Engineer: The target is a LytTR family DNA-binding domain-containing protein from Parabacteroides, possibly just one domain of it: MEQLIFEETFFLYSNKNNMWQVEYNDIVSIECDKPYVRFLLKKSKMIIIKKSLFDVQKNLNEKLFVRINRKTIVNIENVQSVFKNRDVYSLLMQNGLEYVVSIRTVSLVRKCFFLLNSSEKKDKDREDENIQF

The starting design is a 64-residue minibinder: EEKIEDTKEYKEFKELQKKVKEKSKKTGEKAEVIIDDDGPKEELLDALKKAIKFLKKFIKDNIQ

Computed backbone of the complex, before any changes:
Amino acid sequence: MEQLIFEETFFLYSNKNNMWQVEYNDIVSIECDKPYVRFLLKKSKMIIIKKSLFDVQKNLNEKLFVRINRKTIVNIENVQSVFKNRDVYSLLMQNGLEYVVSIRTVSLVRKCFFLLNSSEKKDKDREDENIQF
Amino acid sequence: EEKIEDTKEYKEFKELQKKVKEKSKKTGEKAEVIIDDDGPKEELLDALKKAIKFLKKFIKDNIQ
């Protein structure tokens, strides 16, 4: 029996006699804590699963779950703000946690965050404002 | 020699889970930690300590 089964809107995790269902939309962030990963969910829920961050990442929607550094994947829908201190970008998550964004992912994270928060784009012109800064 | 179930950490974690579950019935605020406890004691102890810290913070933040 597989320990981790990914479905369209949730994944199932099981060990011996137990099975948990985790909705993707409930995930705020995923932290590496070898040999575990910690899923930090909405509503103050935490699930600790014996898997690598890579194993989890490869099965998640890469448009929503962005690896922002070696230890952390975030759900971009749950980023409250992106801020810069000196030359380091960080994320403030809905649950108050802060994460440093690796240099390689800064522009992707900012773009994803802007699209979500500019949000409902009334302009379907594919204007693509290009805020590539 | 000592099984994980007999450690202070494991017992404290279970006690905190109970307290939080009861409190969430009243407040609607849920805090839950689920740990895959099928592993070496040393690694599981570290995970338990972090779960304990998480639950204690939840209780502190929600007991005013």
């Amino acid at each position: 029996m597989e320990q981790l089964i990914f479905e369209e809107t949730f994944f199932l995790y099981s060990n011996k006699n137990n099975m948990w269902q985790v909705e993707y939309n409930d995930i705020v962030s995923i932290e590496c804590d070898k040999p575990y990963v910690r899923f930090l969910l909405k509503k103050s829920k935490m699930i600790i699963i014996k898997k690598s961050l890579f194993d989890v990442q490869k099965n998640l929607n890469e448009k929503l779950f962005v690896r922002i550094n070696r230890k952390t994947i975030v759900n971009i829908e749950n980023v409250q703000s992106v801020f810069k201190n000196r030359d380091v970008y960080s994320l403030l998550m809905q649950n108050g946690l802060e994460y440093v964004v690796s240099i390689r992912t800064v522009s992707l994270v900012r773009k994803c965050f802007f699209l979500l928060n500019s949000s409902e784009k009334k302009d379907k012109d594919r204007e693509d404002e290009n805020i590539q800064f | 020699e000592e099984k994980i179930e007999d450690t202070k950490e494991y017992k404290e974690f279970k006690e905190l889970q109970k307290k939080v579950k009861e409190k969430s019935k009243k407040t609607g605020e849920k805090a839950e930690v689920i740990i895959d406890d099928d592993g070496p004691k040393e690694e599981l102890l570290d995970a338990l300590k972090k779960a304990i810290k998480f639950l204690k913070k939840f209780i502190k933040d929600n007991i005013q």

How does it sit on the target?

Analyst: It has two helices with a strand between them, but the predictions give it no reliable position on the target. Every structure and outcome here is computed, and none comes from a measurement.

Engineer: What does the first trial, Ala47Leu in the binder's second helix, do?

Analyst: It is predicted to bind worse than the start. Leucine adds hydrophobic bulk, but neither version docks convincingly, so no contact explains the loss. Ala47 stays.

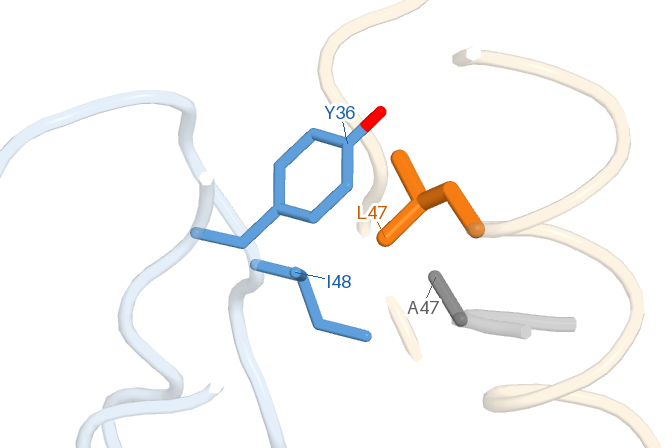
Ala47Leu beside target Tyr36 and Ile48, with the old side chain in gray, the new one in orange and target residues in blue. The close-ups each come from a single predicted structure, whose polar contacts are dashed; a bond that most other predictions lack is treated as absent in the text.

Engineer: And Glu9Asp, in the first helix?

Analyst: Predicted binding is about the same. The side chain shortens while keeping its negative charge, and the binder still has no settled position. The substitution is not kept.

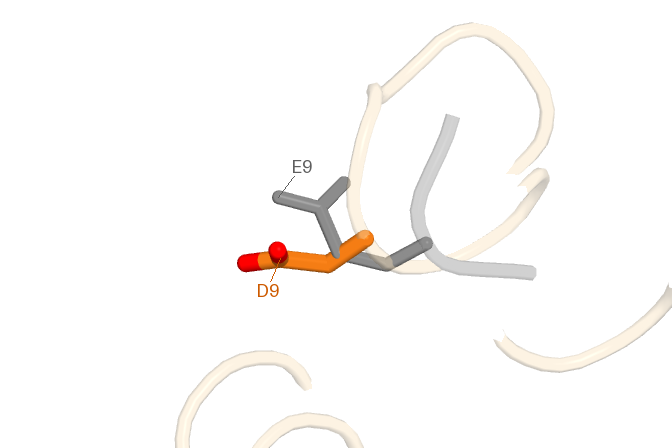
Glu9Asp, with no target residue close enough to draw.

Engineer: What about Asp38Phe, in the loop after the strand?

Analyst: That variant is predicted to bind worse. A small acid becomes a large aromatic ring, though with both placements uncertain the cause is unclear.

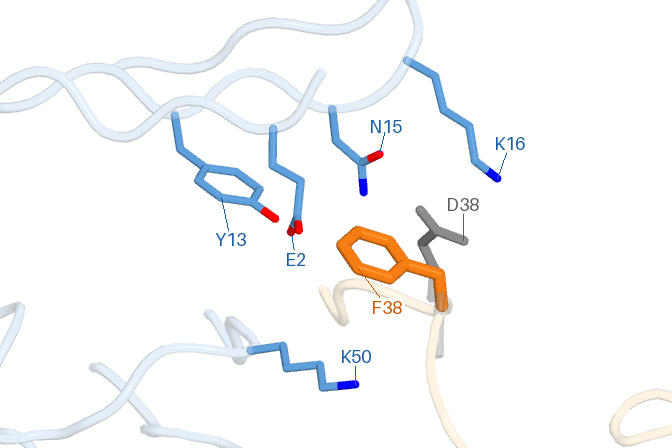
Asp38Phe with target Tyr13, Asn15, Lys16 and Lys50.

Engineer: How does Ile34Val, in the strand itself, fare?

Analyst: It makes little difference to predicted binding. Both side chains are branched and suit a strand, and neither gives a dependable complex. The start remains the best design so far.

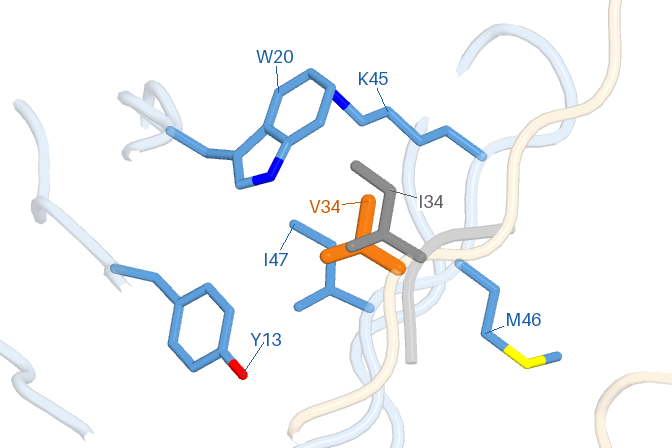
Ile34Val near target Tyr13, Trp20 and Ile47.

Engineer: What happens with Ala31His, in the loop before the strand?

Analyst: The design is predicted to bind worse. Histidine is larger and more polar, but there is no trustworthy interface to interpret before or after.

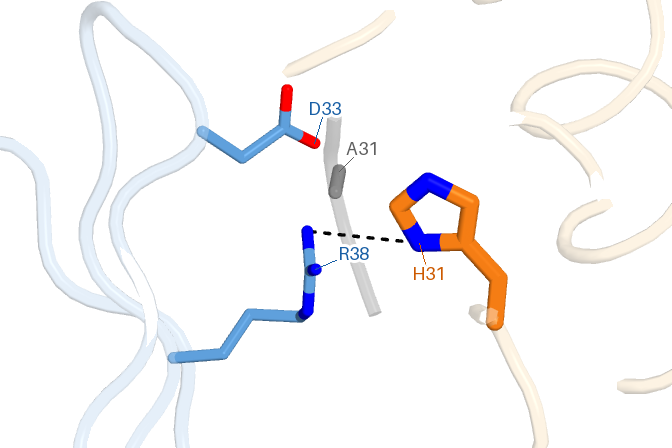
Ala31His with target Asp33 and Arg38, the old binder laid onto the new pose.

Engineer: And Asp46Lys, in the second helix?

Analyst: This one is predicted to bind better and becomes the best design so far. The binder now takes a defined position, with its Lys46 hydrogen bonding to the backbone of target Lys34. Lysine's long reach and donor amine probably suit this loop better than a short acid does.

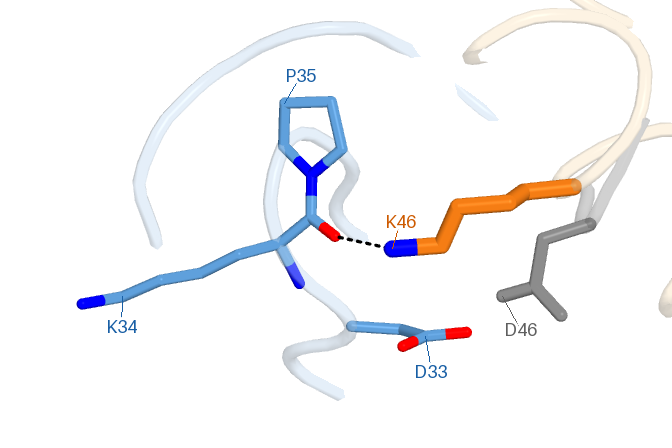
Asp46Lys beside target Asp33, Lys34 and Pro35.

Engineer: With Lys46 in place, what does the loop substitution Asp37Gln do?

Analyst: Predicted binding hardly moves, so Asp37 stays. The aspartate only grazes target Asn15 and the glutamine makes no lasting contact, which suggests this side chain contributes little.

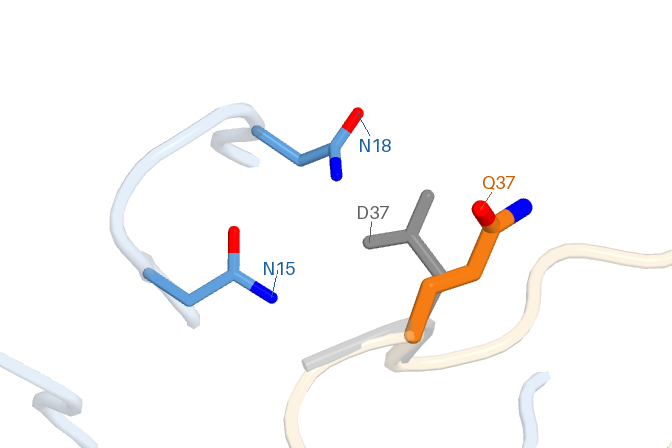
Asp37Gln near target Asn15 and Asn18.

Engineer: How about Lys30Arg, before the strand, together with Lys46Glu?

Analyst: The pair is predicted to bind worse, and the docking becomes uncertain again. Binder Lys30 only brushes target Lys43 and Ser44, whereas Lys46 supplies the hydrogen bond to the target's backbone. Returning an acid to position 46 is the likelier cause, though the trial does not separate the two.

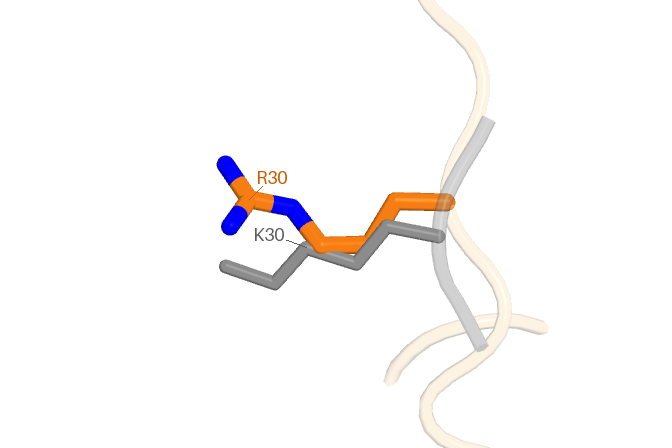
Lys30Arg, with no target residue within drawing range.

Engineer: What of Phe58Ile, toward the end of the second helix?

Analyst: It is predicted to bind far worse. Binder Phe58 rests against target Ser44, and with isoleucine the complex is no longer well defined. A smaller, branched side chain may be unable to replace the ring's broad face.

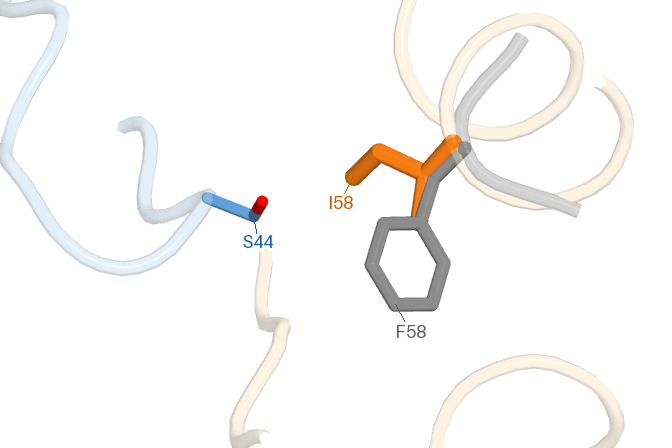
Phe58Ile beside target Ser44.

Engineer: And Ala47Glu with Phe54Ser, both in that helix?

Analyst: Predicted binding is much worse, with no reliable placement. In the best design so far, Ala47 nestles against target Tyr36 and Ile48, while Phe54 covers target Ser44 and Met46. Putting a charge on a largely nonpolar patch and removing an aromatic ring could each do harm.

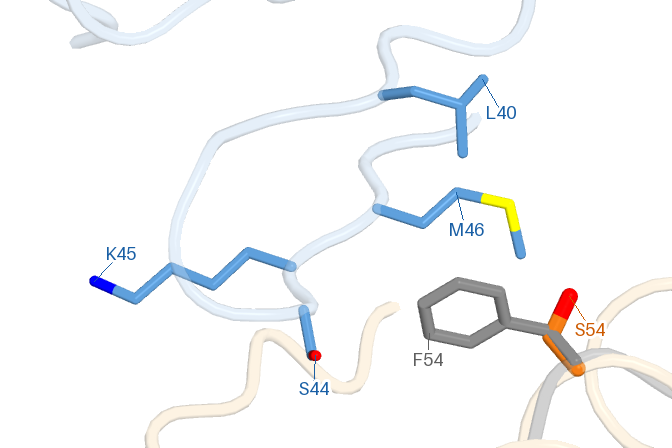
Phe54Ser with target Leu40, Ser44, Lys45 and Met46, the variant laid onto the earlier design's pose.

Engineer: What about Glu32Trp in the strand, combined with Phe58Lys?

Analyst: Together they are predicted to bind far worse, and the binder loses its defined position. Its Glu32 forms backbone hydrogen bonds with target Ser44 and Met46, pairing the two chains as in a sheet. Bulky tryptophan might disturb that pairing, while lysine removes the ring lying against target Ser44. Their shares cannot be separated.

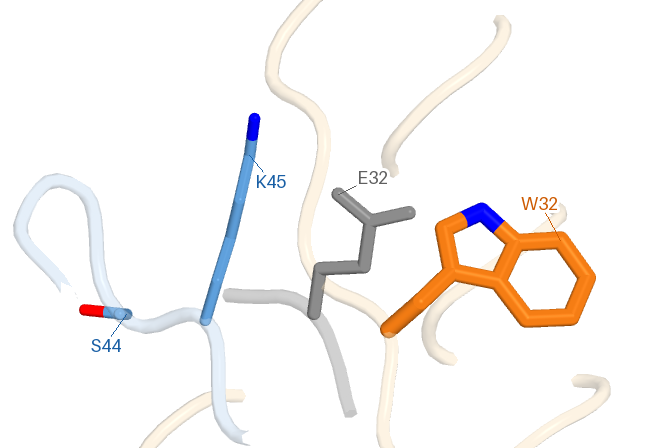
Glu32Trp beside target Ser44 and Lys45.

Engineer: How does Lys41Leu, early in the second helix, turn out?

Analyst: It is predicted to bind better and is carried forward. Neither residue makes a persistent contact with the target, so the contacts do not explain the gain. Leucine might stabilize the binder's own fold.

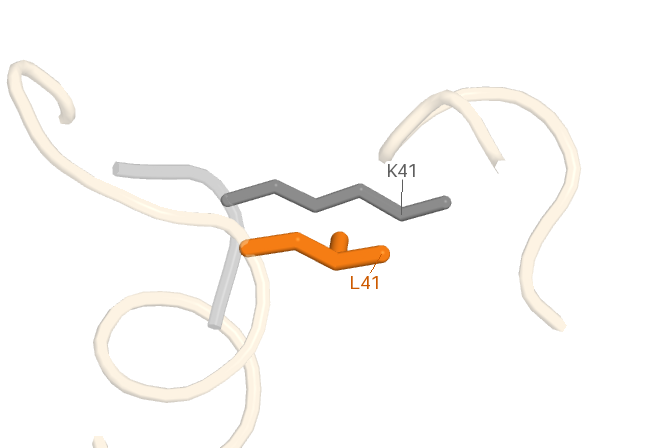
Lys41Leu, with no target residue near enough to show.

Engineer: What follows from Lys30Asn in the loop plus Ala51Gly in the second helix?

Analyst: This variant is predicted to bind far better, and both substitutions are kept. Binder position 30 still skims target Lys43 and Ser44. Gly51 lightly touches target Met46, as alanine does, and now Ile48 too, while binder Ala47 loses its packing against that isoleucine. Removing a methyl group may let the helix settle differently, but these small shifts do not explain so large a gain, and neither substitution can be credited alone.

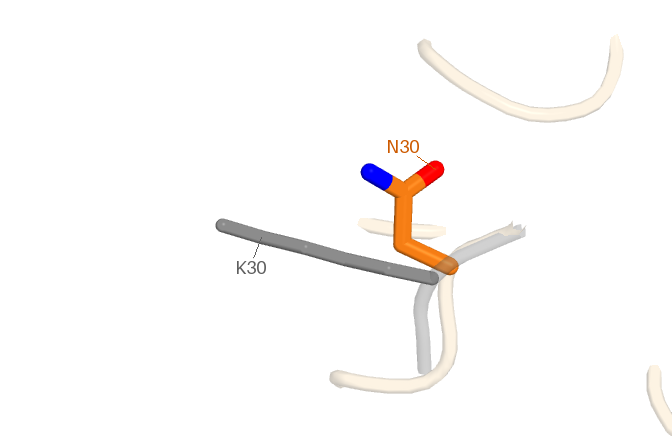
Lys30Asn, with no target residue close enough to appear.

Engineer: And Ile35Ala, in the strand?

Analyst: With alanine, the design is predicted to bind far worse. Binder Ile35 presses against target Ile48, and trimming it leaves no convincing complex. A methyl group is probably too small to maintain that hydrophobic contact.

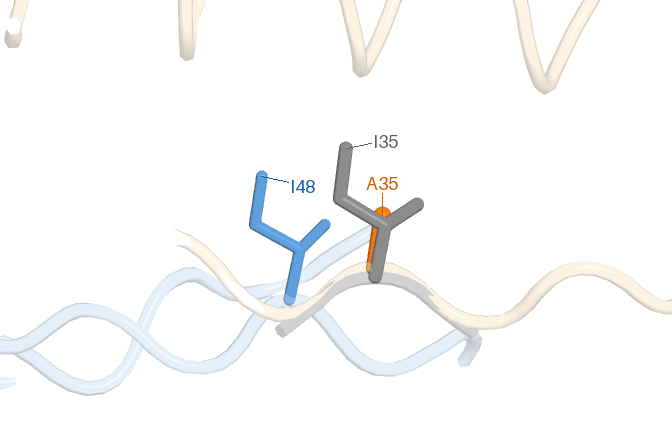
Ile35Ala beside target Ile48.

Engineer: What does Leu44Ala do in the second helix?

Analyst: Predicted binding gets worse. Leucine only brushes target Tyr36, and the alanine variant gains a backbone hydrogen bond to it. However, binder Asp36 loses its hydrogen bond to the backbone of target Lys50, so the smaller side chain may shift the neighboring loop. Leu44 stays.

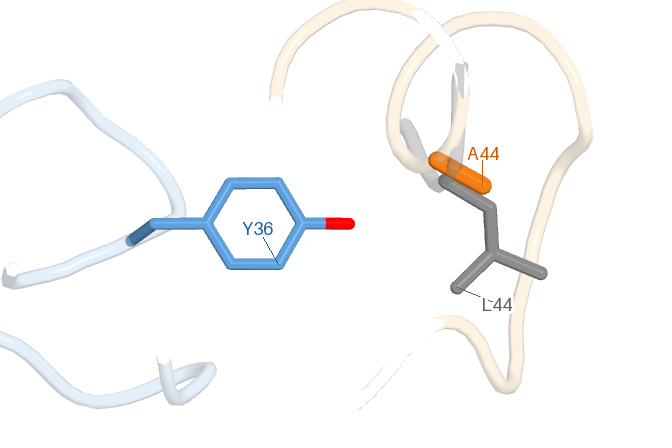
Leu44Ala beside target Tyr36.

Engineer: How about Gly39Trp, in the loop after the strand, with Phe54Val?

Analyst: That combination is predicted to bind far worse and has no settled docking. Binder Gly39 sits just within reach of target Lys50, and Phe54 lies across target Ser44, Lys45 and Met46. Tryptophan could strain the loop, valine could leave a gap, or both.

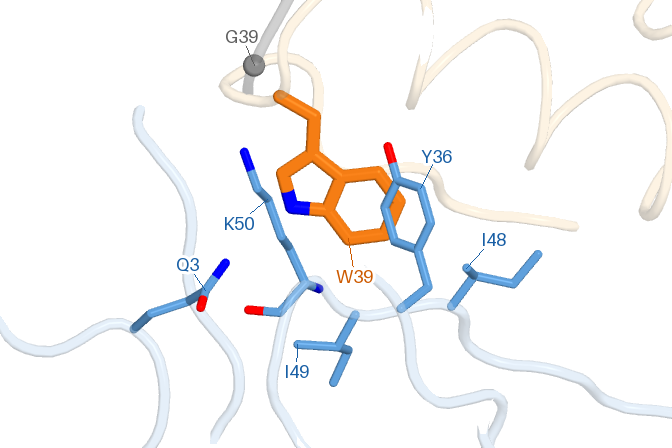
Gly39Trp with target Tyr36, Ile48, Ile49 and Lys50, the variant laid onto the earlier design's pose.

Engineer: And Asp38Ser in that loop, with Lys50Thr in the second helix?

Analyst: The result is predicted to bind better and becomes the best design so far. Ser38 keeps the aspartate's light touch on target Lys50 and adds one on Tyr36. The binder's own Lys50 forms a salt bridge with target Asp33 but also lies against target Arg38, another positive charge. Threonine trades those contacts for packing against target Met46 and Ile48. Less repulsion and more nonpolar contact plausibly outweigh the lost bridge, although Ser38 may contribute.

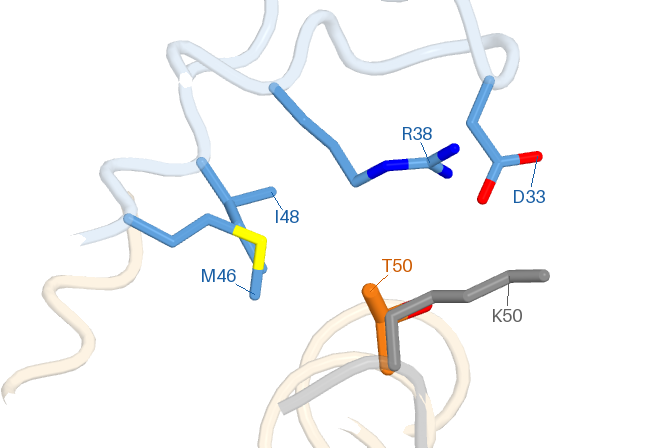
Lys50Thr among target Asp33, Arg38, Met46 and Ile48.

Engineer: What happens with Val33Trp, in the strand?

Analyst: It is predicted to bind much worse. Binder Val33 fits against target Met46, whereas the tryptophan variant cannot be placed reliably. The large ring probably crowds the paired strands.

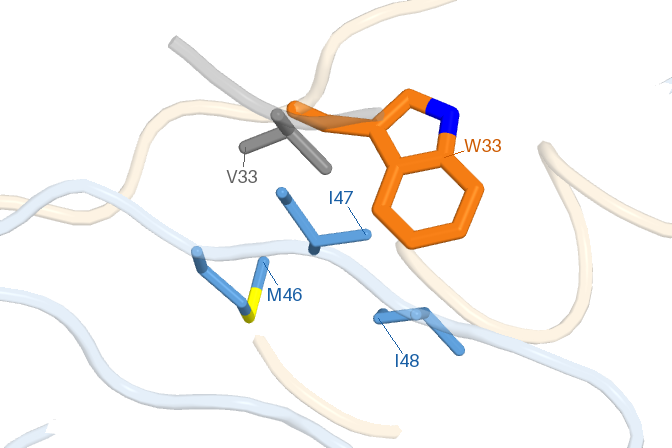
Val33Trp beside target Met46, Ile47 and Ile48.

Engineer: And Asn30Ser, in the loop before the strand?

Analyst: Predicted binding is essentially unchanged, so Asn30 stays. Both small polar residues make only glancing contact with target Lys43 and Ser44.

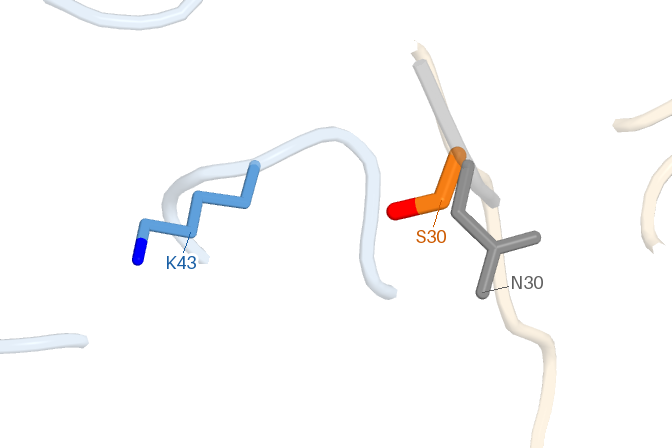
Asn30Ser near target Lys43.

Engineer: Which design comes out best overall?

Analyst: The one carrying Lys30Asn, Asp38Ser, Lys41Leu, Asp46Lys, Lys50Thr and Ala51Gly. It is predicted to bind far better than the start, with a confidently modelled interface. Its sequence is: EEKIEDTKEYKEFKELQKKVKEKSKKTGENAEVIIDDSGPLEELLKALKTGIKFLKKFIKDNIQ

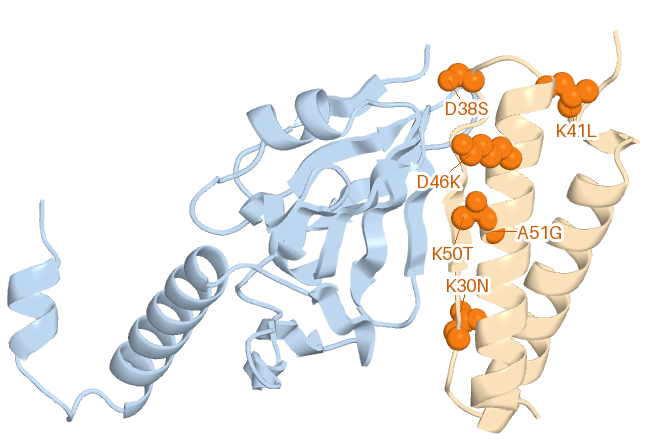
The whole final complex, with the target in pale blue, the binder in pale orange and side chains that differ from the start as orange spheres.

Engineer: So what does this target want from a binder?

Analyst: The predictions favor a strand that pairs with the target's backbone, here through binder Glu32, Ile34 and Asp36 along target Ser44, Met46 and Ile48. Branched hydrophobic side chains suit its middle: Val33 against target Met46, Ile34 against target Trp20 and Ile47, and Ile35 against target Ile48. Acids suit its ends, where Glu32 forms a salt bridge with target Lys45, and Asp36 hydrogen bonds to target Tyr13 and the backbone of target Lys50.

They also favor a helix alongside, with complementary charges at one end: Glu43 for target Lys50, and Lys46 for target Asp33 and the backbone of target Lys34. Binder Glu43, Leu44 and Ala47 gather around target Tyr36. Small, uncharged residues at binder positions 47, 50 and 51 suit the helix's middle, while the rings of Phe54 and Phe58 cover target Ser44, with Phe54 also reaching target Met46.

The predictions argue against an acid at binder position 46, great bulk at 33, trimming Ile35 or Leu44, and giving up those aromatic rings, although the evidence for Phe54 comes only from paired substitutions.